Q: How does this 94-residue minibinder sit on its target, a 3-oxoacyl-ACP synthase sequence from Enterobacteriaceae?

Target: MADAGSVIPSEPSVRRQPRPAFSVPYAAPESKTQCGLVAICEALLGIDGLGIDDNFFEAGGHSLMLGMLLAQVQERFAVTLSFFDVMEDASVRALAQLVEQEQQDDGGAALAVLVNDMINE

Starting binder: GPKDYLINFEERKEFFARIRELRASAPKSERAEHMIDFAERAYRDFDENADHLLDYGLSEEEVRDVVEFFLGNVEAHLDFLRAALERLKREEAA

A: Three helices and an N-terminal loop cover a largely hydrophobic surface, including the target's His62 to Gln74, Leu81 to Glu88 and Leu111 to Glu121. All structures and outcomes here are computed, and none has been confirmed by experiment. Each variant is built on the best design so far, the baseline, and compared with it.

Q: Binder His77 hydrogen-bonds to target Ser82 and touches Phe83, Phe84 and Leu111. Is p.His77Ser predicted to help or hurt the interaction?

A: Hurt, severely. No reliable binding pose emerges. Serine is probably too short to supply histidine's hydrogen bond and packing.

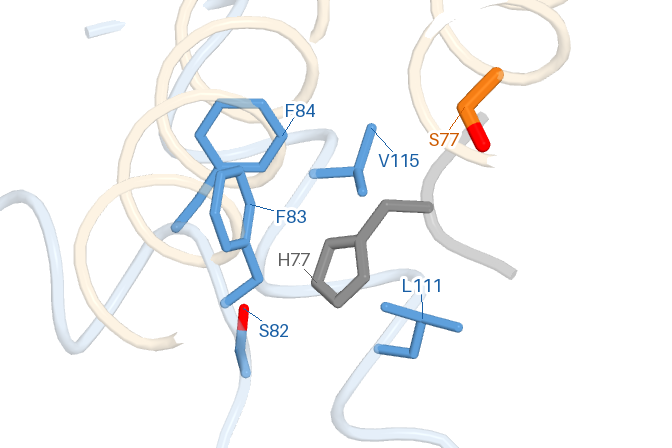
Binder p.His77Ser overlaid on the baseline pose, with the old side chain gray, the new one orange, and target residues including Ser82 and Phe84 blue. These views use one predicted model apiece and draw its polar contacts as dashes; only those that persist from model to model count as bonds in the text.

Q: Binder Lys3 grazes target His62. Is p.Lys3Ser, with p.His77Ile beside target Ser82, expected to enhance or reduce affinity?

A: It is expected to reduce it sharply, again leaving the pose uncertain. Losing His77 is the likelier cause, since isoleucine cannot replace its hydrogen bond, but Ser3 may contribute.

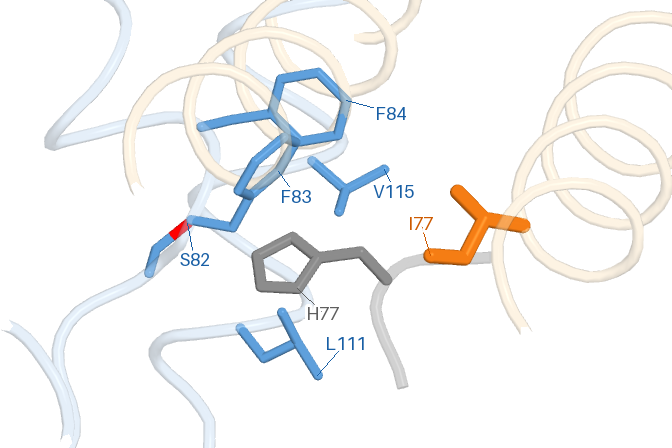
Binder p.His77Ile overlaid on the baseline pose, near target Ser82, Phe83 and Phe84.

Q: Binder Ile7 hydrogen-bonds through its backbone to target Ser63. Would the p.Ile7Leu variant bind less well?

A: No, about as well in the prediction, so Ile7 stays. Leucine keeps the backbone-to-backbone bond and touches target Ser63, Phe83 and Met87, suggesting either aliphatic shape fits.

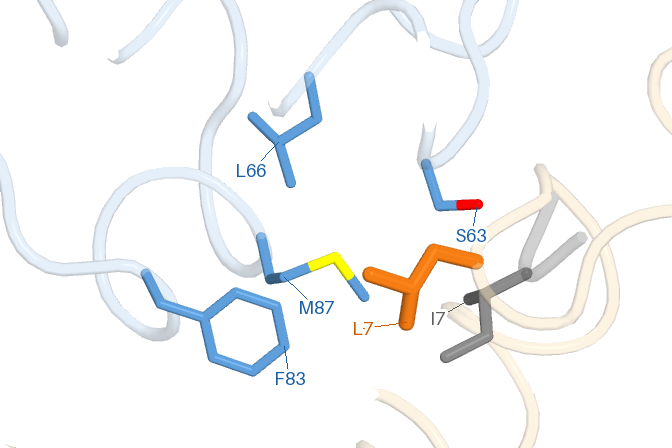
Binder p.Ile7Leu beside target Ser63, Phe83 and Met87.

Q: In the binder's first helix, Phe9 rests against target Phe57 and Glu58. Does p.Phe9Asp make the binder stickier?

A: Yes, it is predicted to be stickier and becomes the baseline. Aspartate touches the same residues, while binder Arg12 loses its hydrogen bond to target Glu88's backbone. These contacts don't explain the gain.

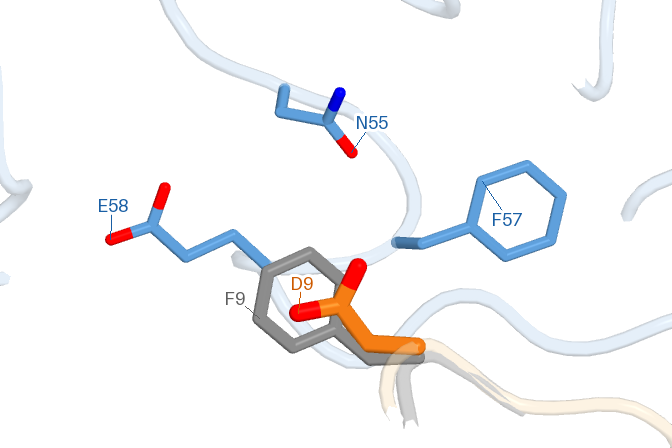
Binder p.Phe9Asp beside target Asn55, Phe57 and Glu58.

Q: Further along, binder Phe15 lies against target Phe84 and Met118. Does p.Phe15Ile compromise predicted binding?

A: Yes, greatly, and the binder cannot be placed with confidence. Isoleucine is also hydrophobic, so the ring's reach and flat face probably matter.

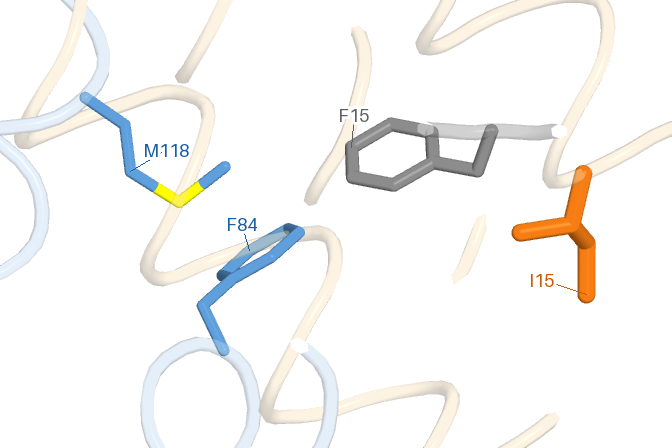
Binder p.Phe15Ile overlaid on the baseline pose, near target Phe84 and Met118.

Q: In the binder's third helix, Phe70 meets target Leu66, Gly67, Leu70 and Phe83. Would p.Phe70Leu help or hurt?

A: Hurt badly, by prediction. Leucine reaches only target Gly67 and the pose shifts. Binder Tyr56 loses its hydrogen bond to target His62, and binder Val66 loses its packing. The ring likely fills space left open by the target's glycine.

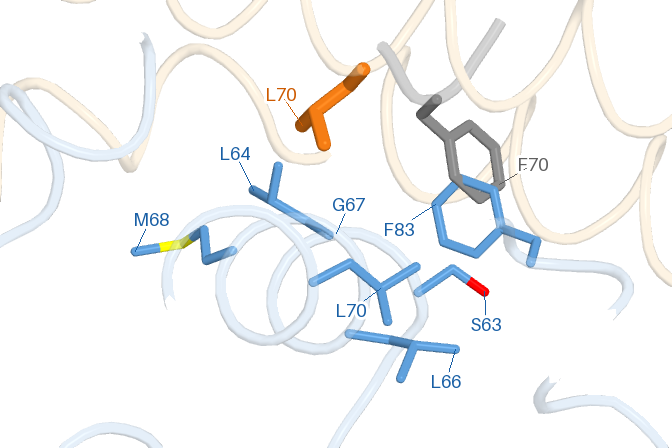
Binder p.Phe70Leu beside target Leu66, Gly67, Leu70 and Phe83.

Q: Back where the binder's loop skims target His62, is p.Lys3Leu expected to enhance or reduce affinity?

A: Neither is expected, so Lys3 stays. Leucine only brushes target His62 and Leu64, probably too lightly to matter, although binder Ile7 gains contact with target Met87.

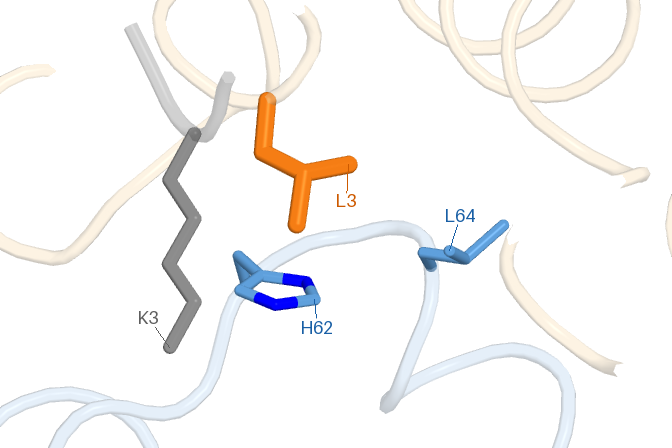
Binder p.Lys3Leu beside target His62 and Leu64.

Q: Binder Asp9 touches target Phe57 and Glu58, and binder Val74 touches target Phe83. Would a variant with p.Asp9Phe and p.Val74Leu bind less well?

A: Yes, less well in the prediction. Both positions keep their partners, and binder Arg12 regains its bond to target Glu88. Undoing the favorable Asp9 plausibly contributes, while leucine's share is unclear.

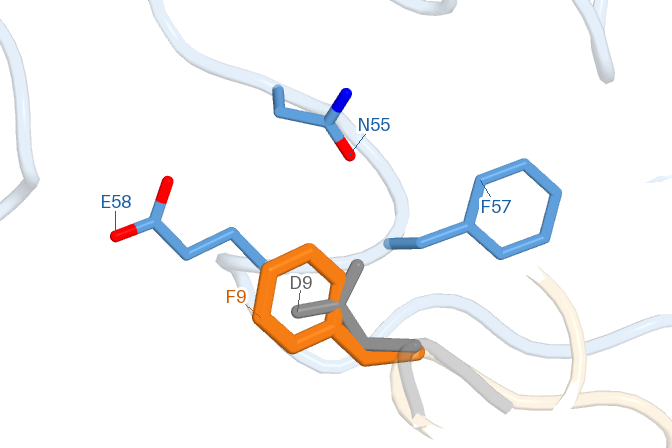
Binder p.Asp9Phe beside target Asn55, Phe57 and Glu58.

Q: Binder Ile19 has no consistent target contact, and binder Phe80 touches target Ala112. Do p.Ile19Leu and p.Phe80Val together make the binder stickier?

A: Yes, stickier as modelled, and both join the baseline. Leu19 grazes target Met118, while Val80 meets target Leu111, Ala112 and Val115. Binder Ile7, Arg23 and Met35 also gain contacts. Valine may sit more comfortably against that target helix, but neither substitution can take sole credit.

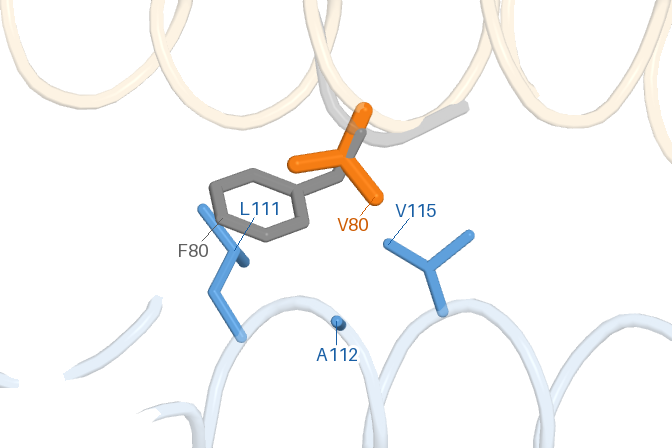
Binder p.Phe80Val beside target Leu111, Ala112 and Val115.

Q: Binder Ile7 now touches target Met87 besides bonding to Ser63. Does p.Ile7Asn compromise predicted binding?

A: Yes, it does. Asparagine touches both residues, but the backbone pairing with target Ser63 passes to binder Leu6, and binder Arg12 loses its bond to target Met87. A polar side chain may seat the loop differently on this greasy patch.

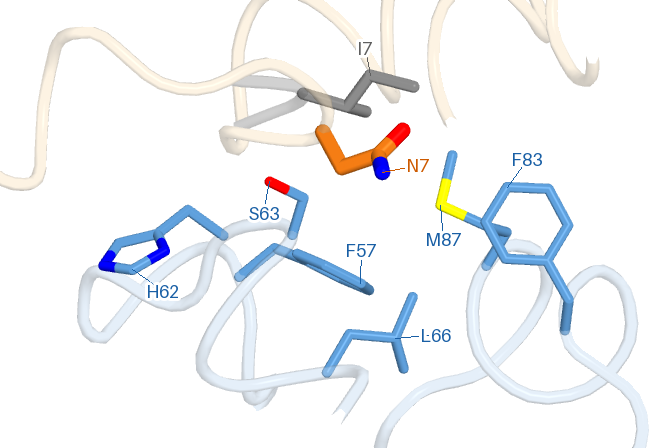
Binder p.Ile7Asn beside target Ser63, Phe83 and Met87.

Q: In the binder's second helix, Ala42 contacts target Phe83. Would p.Ala42Tyr help or hurt?

A: Neither, really, in the prediction, so the baseline stands. Tyrosine hydrogen-bonds to target Ser63's backbone and touches Leu66, Phe83 and Met87, and binder Arg23 gains a salt bridge to target Glu121. However, binder Ile7, Met35 and Phe38 lose contacts, perhaps cancelling the gains.

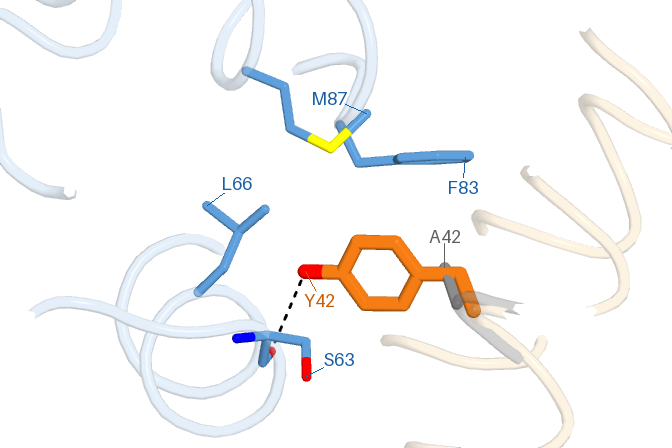
Binder p.Ala42Tyr beside target Ser63, Leu66, Phe83 and Met87.

Q: At that same contact with target Phe83, is p.Ala42Leu expected to enhance or reduce affinity?

A: It is expected to enhance it, and is carried forward. Leucine still touches target Phe83, though binder Ile7, Met35 and Phe38 shed contacts. It may fill the space better than alanine without tyrosine's bulk.

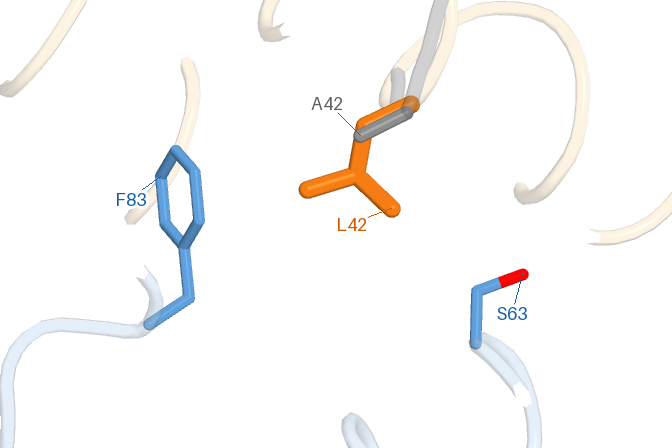
Binder p.Ala42Leu beside target Ser63 and Phe83.

Q: Binder Val74 also leans on target Phe83. Would the p.Val74Met variant bind less well?

A: Yes, weaker binding is predicted. Methionine keeps that contact, but binder Phe38 loses its own with the same ring. A longer side chain may crowd this spot, which would also fit the variant containing Leu74.

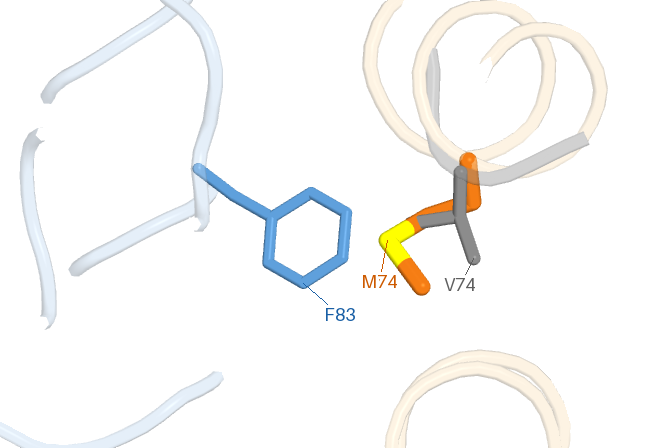
Binder p.Val74Met beside target Phe83.

Q: Binder Ile7 bonds to target Ser63, and binder Phe38 touches target Phe83 and Met87. Do p.Ile7Trp and p.Phe38Tyr make the binder stickier?

A: No, less sticky as modelled. Tryptophan retains the backbone pairing, but Tyr38 makes no lasting target contact. Its hydroxyl may suit the nonpolar site poorly, though tryptophan's size could also be responsible.

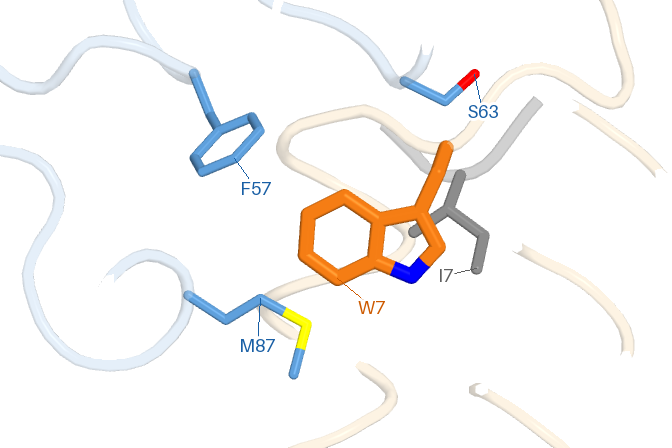
Binder p.Ile7Trp beside target Phe57, Ser63 and Met87.

Q: Binder Leu58, in a loop, touches target Met68, and binder Val80 meets target Leu111, Ala112 and Val115. Do p.Leu58Val and p.Val80Ala compromise predicted binding?

A: No, they roughly match the baseline, which stays. Val58 still touches target Met68, and Ala80 keeps target Leu111 and Val115. Binder Tyr56 loses target Met68 while binder Arg31 and Met35 gain packing against target Ile119, possibly an even trade.

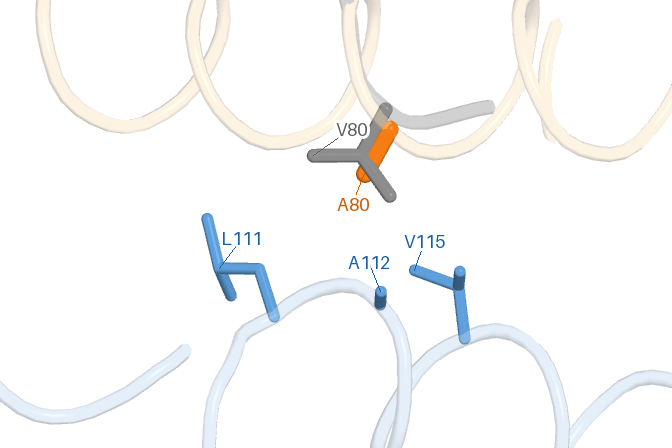
Binder p.Val80Ala beside target Leu111, Ala112 and Val115.

Q: Binder Asn49 just reaches target Leu64, as binder Ala76 does target Leu111. Would p.Asn49Trp with p.Ala76Arg help or hurt?

A: Neither, by prediction, and they are not kept. Both contacts remain glancing, suggesting these positions lie at the interface's edge.

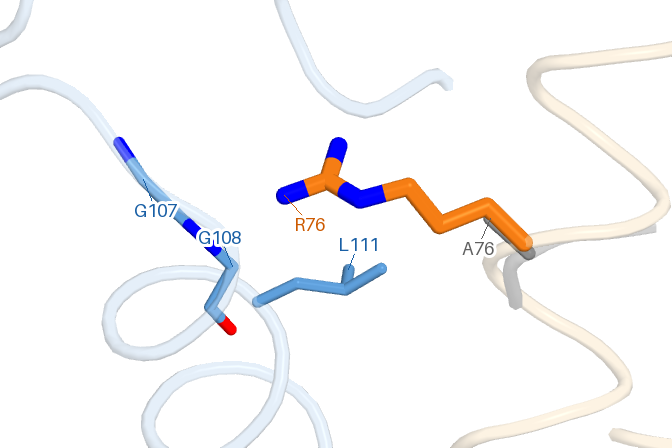
Binder p.Ala76Arg beside target Gly107, Gly108 and Leu111.

Q: Which design ranks best overall?

A: The one carrying p.Phe9Asp, p.Ile19Leu, p.Ala42Leu and p.Phe80Val. It is predicted to be far better than the start, with a confidently modelled interface.

Its sequence is: GPKDYLINDEERKEFFARLRELRASAPKSERAEHMIDFAERLYRDFDENADHLLDYGLSEEEVRDVVEFFLGNVEAHLDVLRAALERLKREEAA

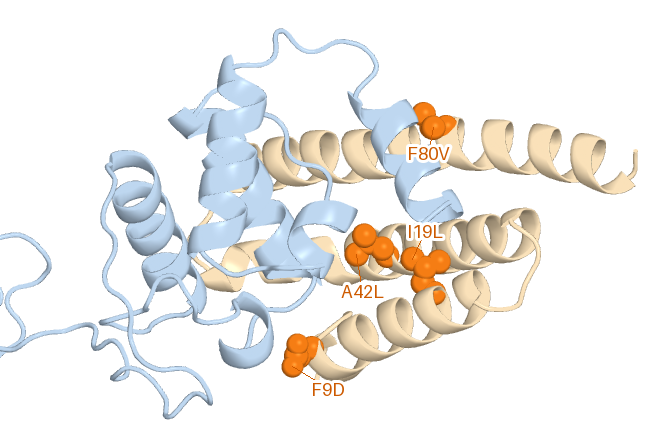
The final complex, with the target pale blue, the binder pale orange and side chains differing from the start as orange spheres.

Q: What does this target want from a binder?

A: The predictions favor closely fitted hydrophobic packing around target Phe83 and Phe84, supported by hydrogen bonds. On the binder, that means histidine at 77 to reach target Ser82, phenylalanine at 15 and 70, and perhaps at 38, and isoleucine or leucine at 7, with its backbone paired to target Ser63.

They also favor binder Leu42 over alanine or tyrosine, compact Val74, and Asp9 over phenylalanine. A small residue at 80 does well alongside Leu19, while binder positions 3, 49 and 76 appear tolerant. They argue against replacing the anchoring rings, lengthening residue 74 or putting polar asparagine at 7, and against assuming that more contacts make a better design.